# Nanobody variants against the putative mutator protein MutT4

The target was the bacterial putative mutator protein MutT4.

Target sequence: MTRPPTIKKRISSGGVIFRISENNIEVVLVAVRGRSWCIPKGIIEKGEDPPAAALREVREETGLAGEILDKIGWISYWFFLKEEMVRIHKTVHFYLLKYIDGKTDDHDDEVDEAKWFTIDEAIKKLSYKSEREIMQKAKAMIEKKLNPES

Starting nanobody, numbered sequentially along the chain: EVQLVESGGGVVQPGGSLRLSCAASGFTLSRYNMYWYRQAAGIERELIASILAGGITDYVKSVKGRFTISRDNSENTMYLQMNSLRAEDTGLYYCAKKGYIIGPGGPGGGEDYFYWGQGTLVTVSS

Modelled complex:
């Protein structure tokens, strides 16, 4: 007779950091250990508000500093840590960040790559549908900011 | 094997100073983001300072201006200089290195994996 696994909640923030380069919207994605490309994100620390966590996590994973412009949305999902017998319900809040400074060369070695893509390439590269949907929403938000009167 | 060993904790009066050390083995400390957390009795660990692989440092508001994180890459050791200590700084201080558990959404999607040291106790009391 097996016990039901322990349930934990995790709340994270992530950032779509963008710049305009040669009339293209570019964003940064990260990859770990030759794995899937994803939006940088991580756990909100004690006493930290969600937008501050997004800025910090983007800085930590990509080396880039940004400025919060808006909230994009959120995703949630379950995953299971079999060795610990823990089911985690995770929610990630995503923010739109304007690139200010820094170089992707400054990323942590736990991250294999931090790389600029055009936003259309980023949408294709993202491995997870929910993150592609976040990026598509980010694209629409950026385009509206660039052309607010239309 | 990743190992982290904290030292330098002790009893100090309010306004005093302590310097904590975190000796790392099994990895090159300067290639990774490194963190100091603290834990007061009965509450969860709190991030207080970080030093990124690129050398940039950051601090939570409660310690900014009083604590300085640094590292000595030749000794593979990270430090936390704590000045102007207050009673609320009392707690168990941990150094940490972040790792990733891959989950839905890739790296950071399943995360919450840290390598921790054993902690070093800081008591600020009059």
């Amino acid at each position: 007779m097996t016990r039901p696994p322990t349930i934990k909640k995790r709340i994270s923030s992530g950032g779509v950091i963008f710049r305009i380069s040669e009339n293209n919207i570019e964003v940064v994605l990260v990859a770990v250990r030759g794995r899937s490309w994803c939006i940088p994100k991580g756990i909100i620390e004690k006493g930290e508000d969600p937008p501050a966590a997004a800025l910090r996590e983007v800085r930590e994973e990509t080396g880039l500093a940004g400025e919060i412009l808006d909230k994009i949305g959120w995703i949630s999902y379950w995953f299971f840590l079999k060795e610990e017998m823990v089911r985690i319900h995770k929610t990630v809040h995503f923010y739109l960040l304007k690139y200010i400074d820094g170089k992707t060369d400054d990323h942590d070695d736990e991250v294999d790559e931090a790389k600029w893509f055009t936003i259309d390439e980023a949408i294709k590269k993202l491995s997870y549908k929910s993150e592609r949907e976040i990026m598509q929403k980010a694209k629409a938000m950026i385009e509206k900011k660039l052309n607010p009167e239309s | 094997e990743v190992q982290l060993v904290e030292s330098g904790g002790g009893v100090v009066q309010p306004g005093g100073s302590l310097r904590l050390s975190c000796a790392a083995s099994g990895f090159t400390l300067s290639r990774y983001n490194m963190y100091w957390y603290r834990q007061a009795a009965g509450i969860e660990r709190e991030l207080i300072a970080s030093i990124l692989a690129g050398g940039i440092t950051d601090y939570v508001k409660s310690v900014k201006g009083r604590f300085t994180i640094s590292r000595d890459n030749s000794e593979n050791t990270m430090y936390l200089q704590m000045n102007s200590l207050r009673a609320e700084d009392t707690g168990l201080y941990y150094c940490a290195k972040k790792g990733y558990i891959i989950g839905p959404g890739g790296p950071g999607g399943g995360e919450d994996y840290f390598y921790w040291g054993q902690g070093t106790l800081v008591t600020v009391s009059s």

All structures and changes in binding came from computation, not from experiment.

1. Asp112Gln changed a residue in the nanobody's CDR3 that rested against target Ile43. Predicted affinity increased greatly, and the variant became the incumbent, the design on which further mutations were built and judged. Gln112 touched target Gly42 and hydrogen-bonded to Glu57 and the Ile43 backbone. A longer, neutral side chain that can donate hydrogen bonds probably suited this acidic neighborhood better than a carboxylate.

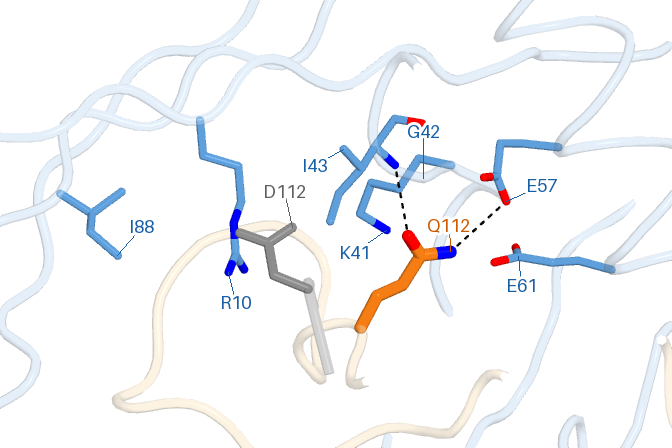
Asp112Gln, with the old side chain in gray, the new one in orange and target residues including Gly42, Ile43 and Glu57 in blue. The close-ups each come from a single predicted structure, whose polar contacts are dashed; a bond that most other predictions lack is treated as absent in the text.

2. Leu52Phe enlarged a CDR2 side chain lying against target Arg59 and Glu60. The variant was predicted to bind worse, and leucine stayed. Phe52 met the same residues, but the nanobody shifted, and its Tyr37 and Leu47 no longer pressed on target Glu45. The ring may have been too bulky to fit without moving the rest of the interface.

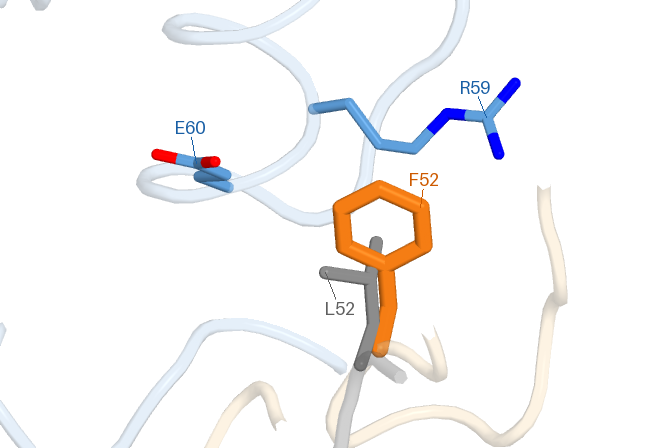
Leu52Phe beside target Arg59 and Glu60.

3. Gly109Val added a side chain where CDR3 only grazed target Tyr128. Predicted affinity was about the same, so the incumbent stood. Val109 reached target Arg35 and Tyr128, suggesting that there was room here but little to gain from filling it.

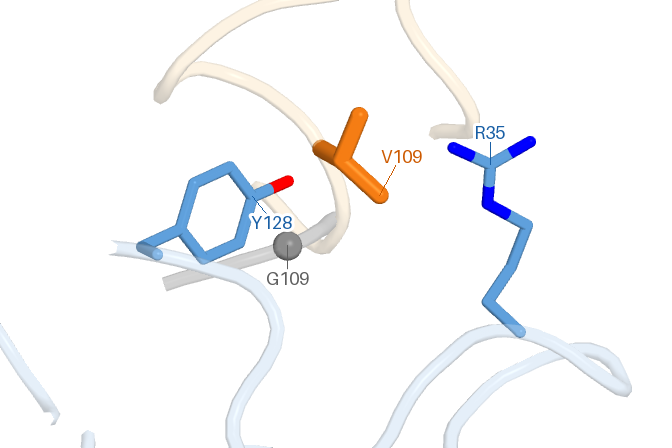
Gly109Val with target Arg35 and Tyr128.

4. Tyr32Arg/Ala53Val altered CDR1 and CDR2 along an acidic target loop, where the tyrosine touched Asp109 and Glu110 and the alanine touched Asp108. The pair underperformed in silico and was dropped. Arg32 formed a salt bridge with target Glu110, and Val53 met Asp106 and His107, but the binder moved and its Tyr37 lost a hydrogen bond to target Glu45. That displacement may have outweighed the new charge pairing, although neither mutation could be blamed individually.

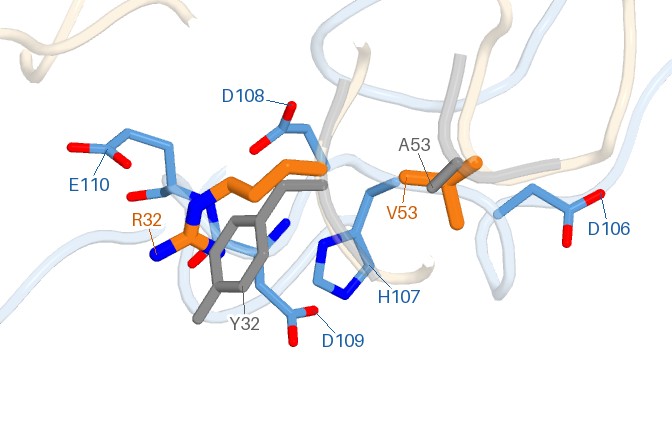
Tyr32Arg/Ala53Val along the target loop from Asp106 to Glu110.

5. Pro104Phe replaced a CDR3 proline that sat against target Phe79. This variant was predicted to bind more tightly and became the incumbent. Phe104 lay against target Phe80 and Lys82 and made a main-chain hydrogen bond with the Phe80 backbone, while binder Ile101 regained contact with target Leu81. Both the larger surface and the backbone NH, which proline lacks, could have helped.

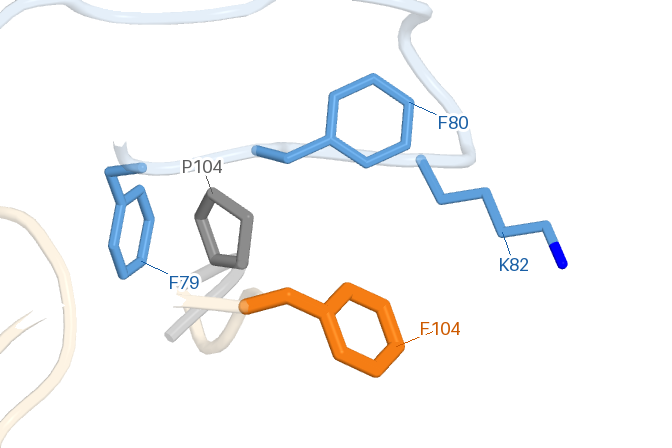
Pro104Phe near target Phe79, Phe80 and Lys82.

6. Asn33His changed a CDR1 residue hydrogen-bonded to target Asp108 and the Glu60 backbone. Predicted binding hardly moved, and asparagine was retained. His33 lost the side-chain bond to Asp108 but kept the other bonds and added contact with Glu60, apparently an even trade.

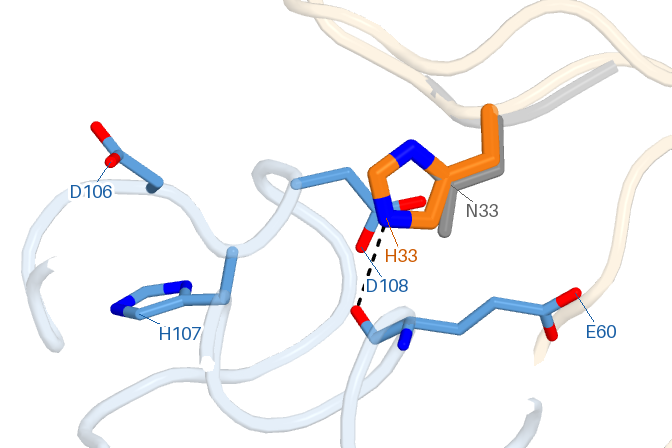
Asn33His with target Glu60 and Asp108.

7. Gly103Ile/Pro107Gly changed CDR3 where the glycine brushed target Phe79 through Leu81 and the proline leaned on Tyr77, Tyr128 and Glu131. The variant roughly matched the incumbent in silico and was not kept. Ile103 contacted target Phe79 and Leu81, and the Gly107 backbone bonded to Tyr77. However, binder Ile101 left target Leu81, and binder Phe104 lost its backbone bond, so gains and losses may have cancelled.

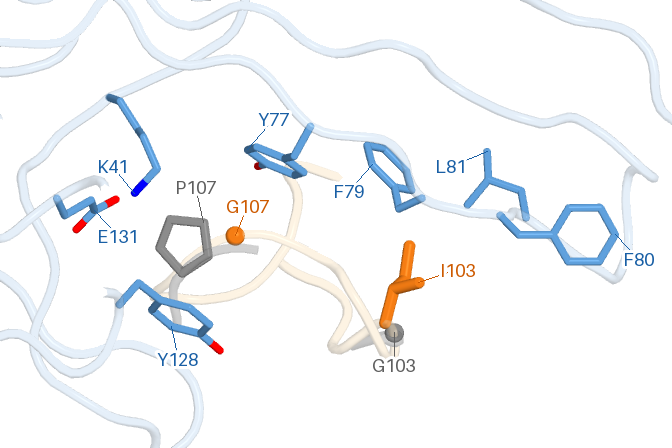
Gly103Ile/Pro107Gly among target Tyr77, Phe79, Leu81, Tyr128 and Glu131.

8. Gly110Tyr put a ring at a CDR3 position in marginal contact with target Phe79. There was no appreciable change in predicted affinity, and glycine remained. Tyr110 settled against target Val32 and Cys38, a gain perhaps offset by lost packing of binder Phe104 on target Phe80 and binder Gln112 on target Ile43.

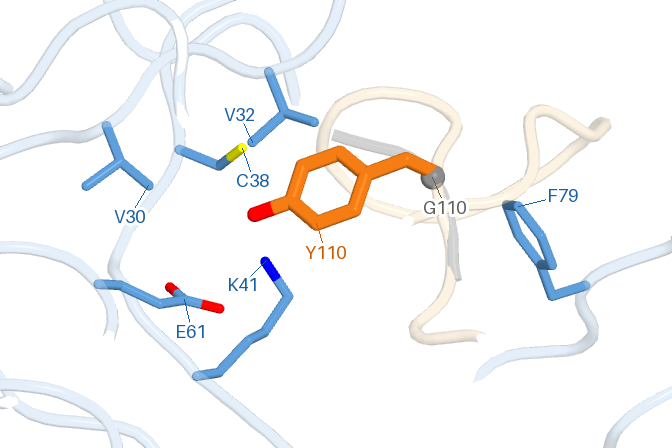
Gly110Tyr with target Val32, Cys38 and Phe79.

9. Gly99Ser modified a CDR3 residue that scarcely reached target Glu110. The variant was predicted to bind about as well as the incumbent, which stayed. Ser99 hydrogen-bonded to Glu110, but such a bond may only repay the cost of taking both groups out of water.

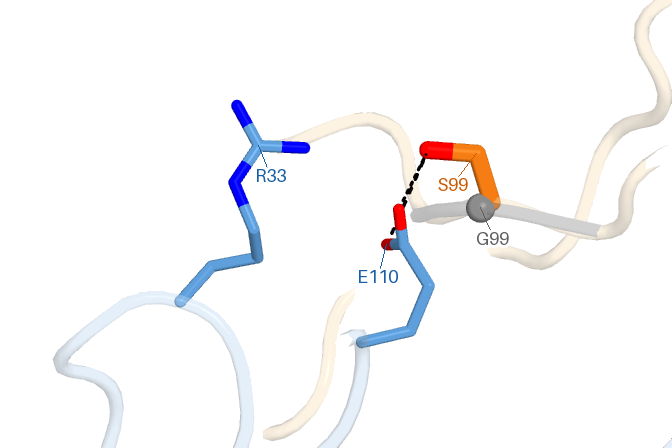
Gly99Ser near target Arg33 and Glu110.

10. Gln112His replaced the CDR3 glutamine that touched target Gly42 and bonded to Glu57 and the Ile43 backbone. The modelled interface deteriorated sharply, so glutamine was kept. His112 made only faint contact with Ile43. Its shorter, rigid side chain probably could not place hydrogen-bonding groups where the flexible amide had.

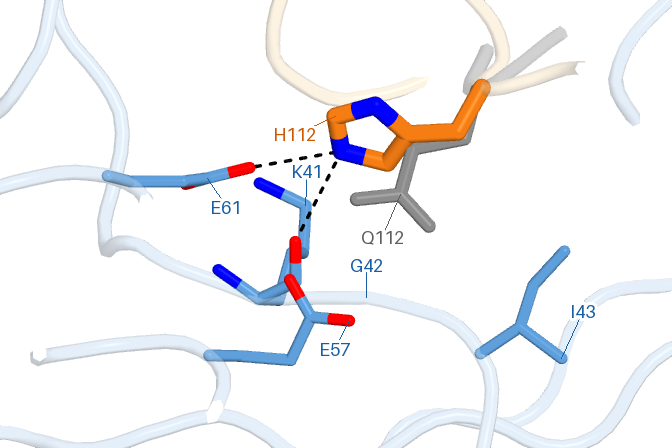
Gln112His with target Gly42, Ile43 and Glu57.

11. Lys98Tyr removed a CDR3 charge that formed salt bridges with target Glu57 and Glu60 while lying close to Arg56. Predicted affinity decreased greatly, and the mutation was discarded. Tyr98 merely skimmed the nearby acidic residues. Pairing with the glutamates of this target helix seemed to matter far more than any repulsion from its arginine.

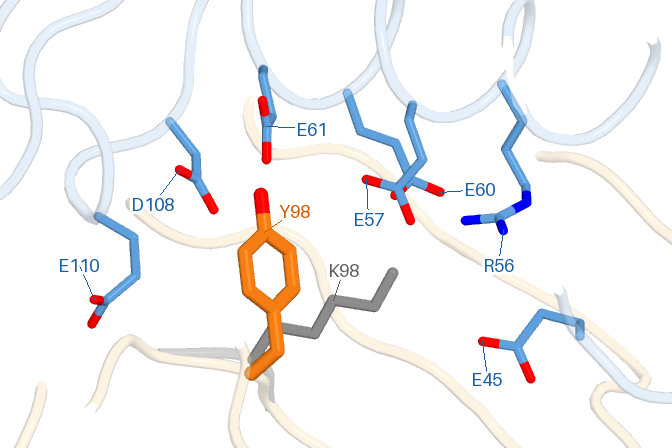
Lys98Tyr beside target Arg56, Glu57 and Glu60.

12. Tyr32Ile/Pro107Gly exchanged the CDR1 tyrosine against target Asp109 and Glu110 and the CDR3 proline against target Tyr77, Tyr128 and Glu131. The variant outperformed the incumbent in silico, and both mutations were carried forward. Ile32 kept the tyrosine's partners, the Gly107 backbone bonded to target Ser130, and binder Arg31 gained a bond to the backbone of target Asp105. Smaller residues may have let both loops settle. Since Pro107Gly had also appeared in variant 7 without a net gain, and neither mutation was tested alone, the credit belonged to the pair.

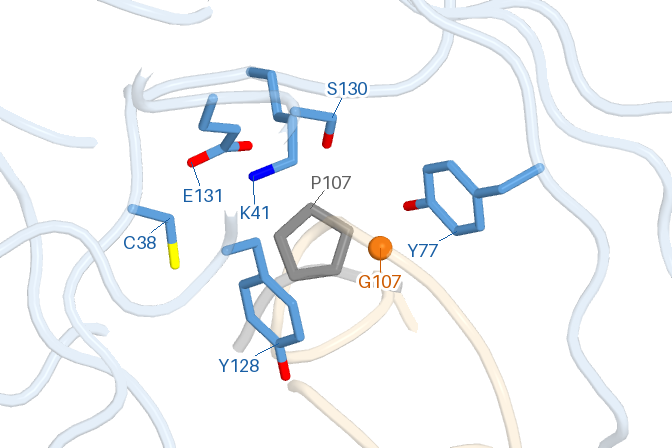
Pro107Gly with target Tyr77, Tyr128, Ser130 and Glu131.

13. Tyr35Asp replaced a CDR1 ring that lay against target Glu60 and hydrogen-bonded to it. The variant was predicted to bind much more weakly, leaving the incumbent in place. Asp35 lost both interactions and set a negative charge near Glu60, and binder Leu52 also lost contact with that glutamate. Repulsion probably compounded the loss of packing.

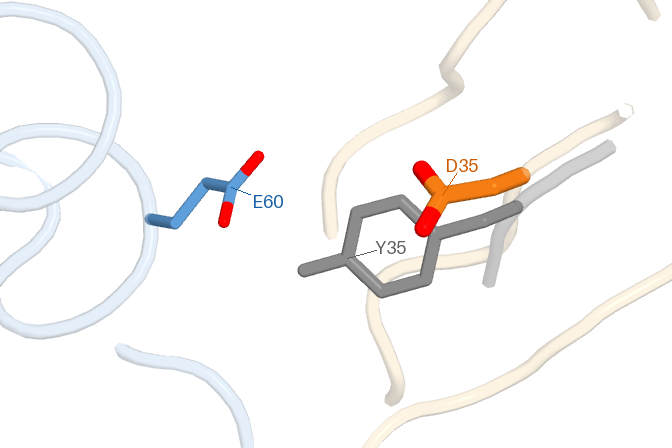
Tyr35Asp next to target Glu60.

14. Gly107Pro/Gln112Asp restored two starting residues in CDR3, where the glycine bonded to target Ser130 and the glutamine's partners now included target Glu57 and Glu61. The modelled interface deteriorated, and neither reversion was adopted. Pro107 traded the Ser130 bond for contact with target Tyr77 and Tyr128. Asp112 still bonded to target Arg10 and Ile43 but faced both glutamates with a like charge. Repulsion there would agree with variant 1, though the proline's share was unknown.

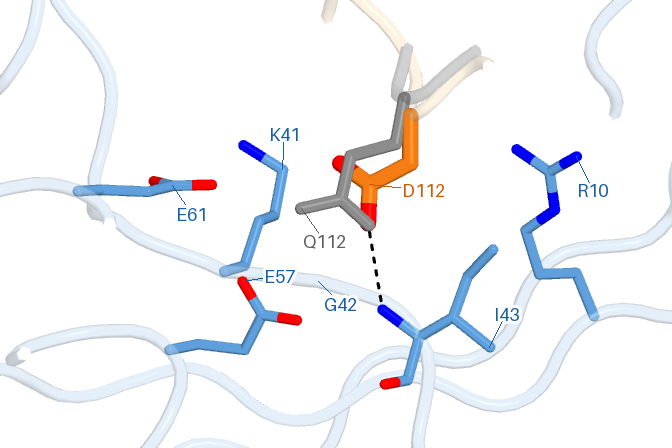
Gln112Asp with target Arg10, Ile43, Glu57 and Glu61.

15. Gly99His placed a larger polar residue at the CDR3 position that lightly touched target Glu110. Predicted affinity was essentially unchanged, and glycine stayed. His99 hydrogen-bonded to target Arg33 and Glu110. As with serine, the added bonds brought no clear benefit, and the contacts did not show why.

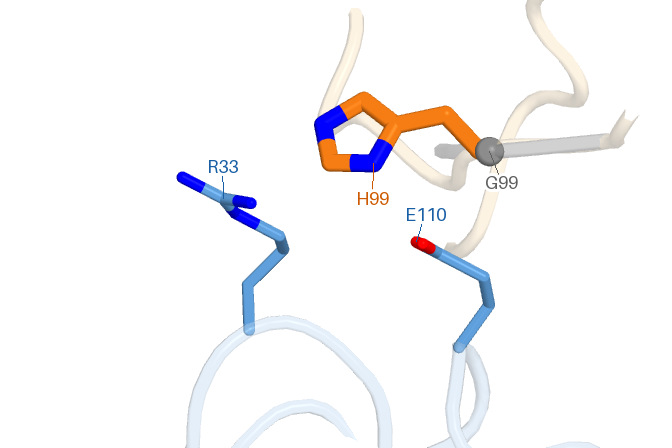
Gly99His near target Arg33 and Glu110.

16. Tyr100Thr shortened a CDR3 residue that nestled among target Val32, Glu61, Glu110 and Val111 and bonded to Glu61 and, through its backbone, Arg33. The variant was predicted to bind far worse and was rejected. Thr100 kept only glancing contacts, and binder Gln112 also lost its bond to target Glu61. Threonine was probably too short to fill the site or bring its hydroxyl to that glutamate.

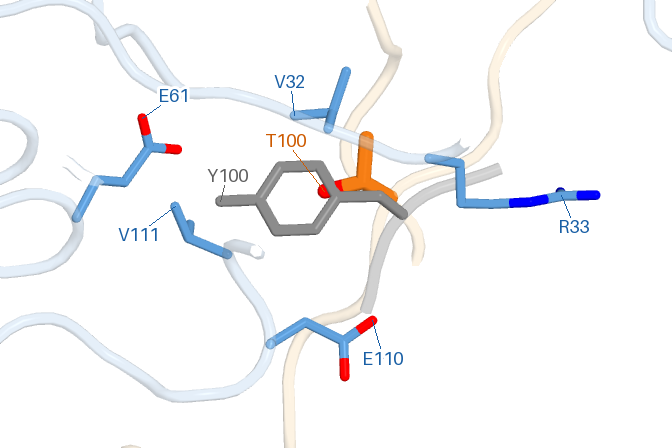
Tyr100Thr among target Val32, Arg33, Glu61, Glu110 and Val111.

The best design was variant 12, which carried Tyr32Ile/Pro104Phe/Pro107Gly/Asp112Gln relative to the start. It was predicted to bind far better than the starting nanobody, with a confidently modelled interface.

Final sequence: EVQLVESGGGVVQPGGSLRLSCAASGFTLSRINMYWYRQAAGIERELIASILAGGITDYVKSVKGRFTISRDNSENTMYLQMNSLRAEDTGLYYCAKKGYIIGFGGGGGGEQYFYWGQGTLVTVSS

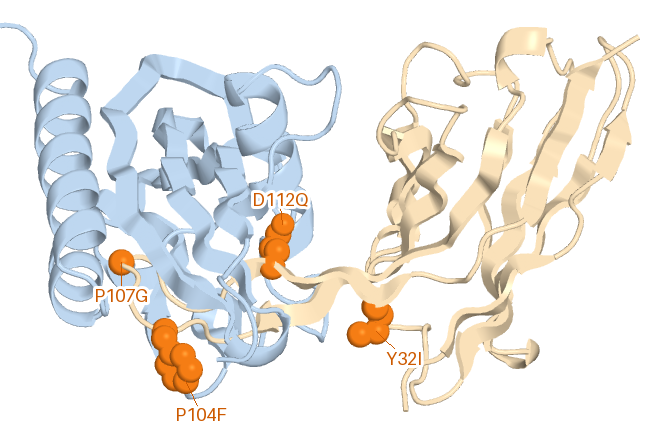
The final complex, with the target in pale blue, the binder in pale orange and the side chains that differ from the start as orange spheres.

The predictions favored a binder that met the target's helical Glu57, Glu60 and Glu61 with positive charge and long hydrogen-bond donors. Binder Lys98 supplied the salt bridges, Tyr35 and Tyr100 combined ring packing with a hydroxyl, and Gln112 offered a flexible, neutral amide. Each single replacement of these residues caused a large predicted loss. Phenylalanine was preferred to proline at binder position 104, beside target Phe80 and Lys82, and binder Ile32 and Gly107 were favored together.

The predictions argued against aspartate at binder positions 35 and 112, histidine at 112, loss of the charge at 98 and a short side chain at 100. They also disfavored Leu52Phe and Tyr32Arg/Ala53Val, both of which shifted the nanobody on the target. Adding side chains at binder glycines 99, 109 and 110 created contacts without improving predicted affinity.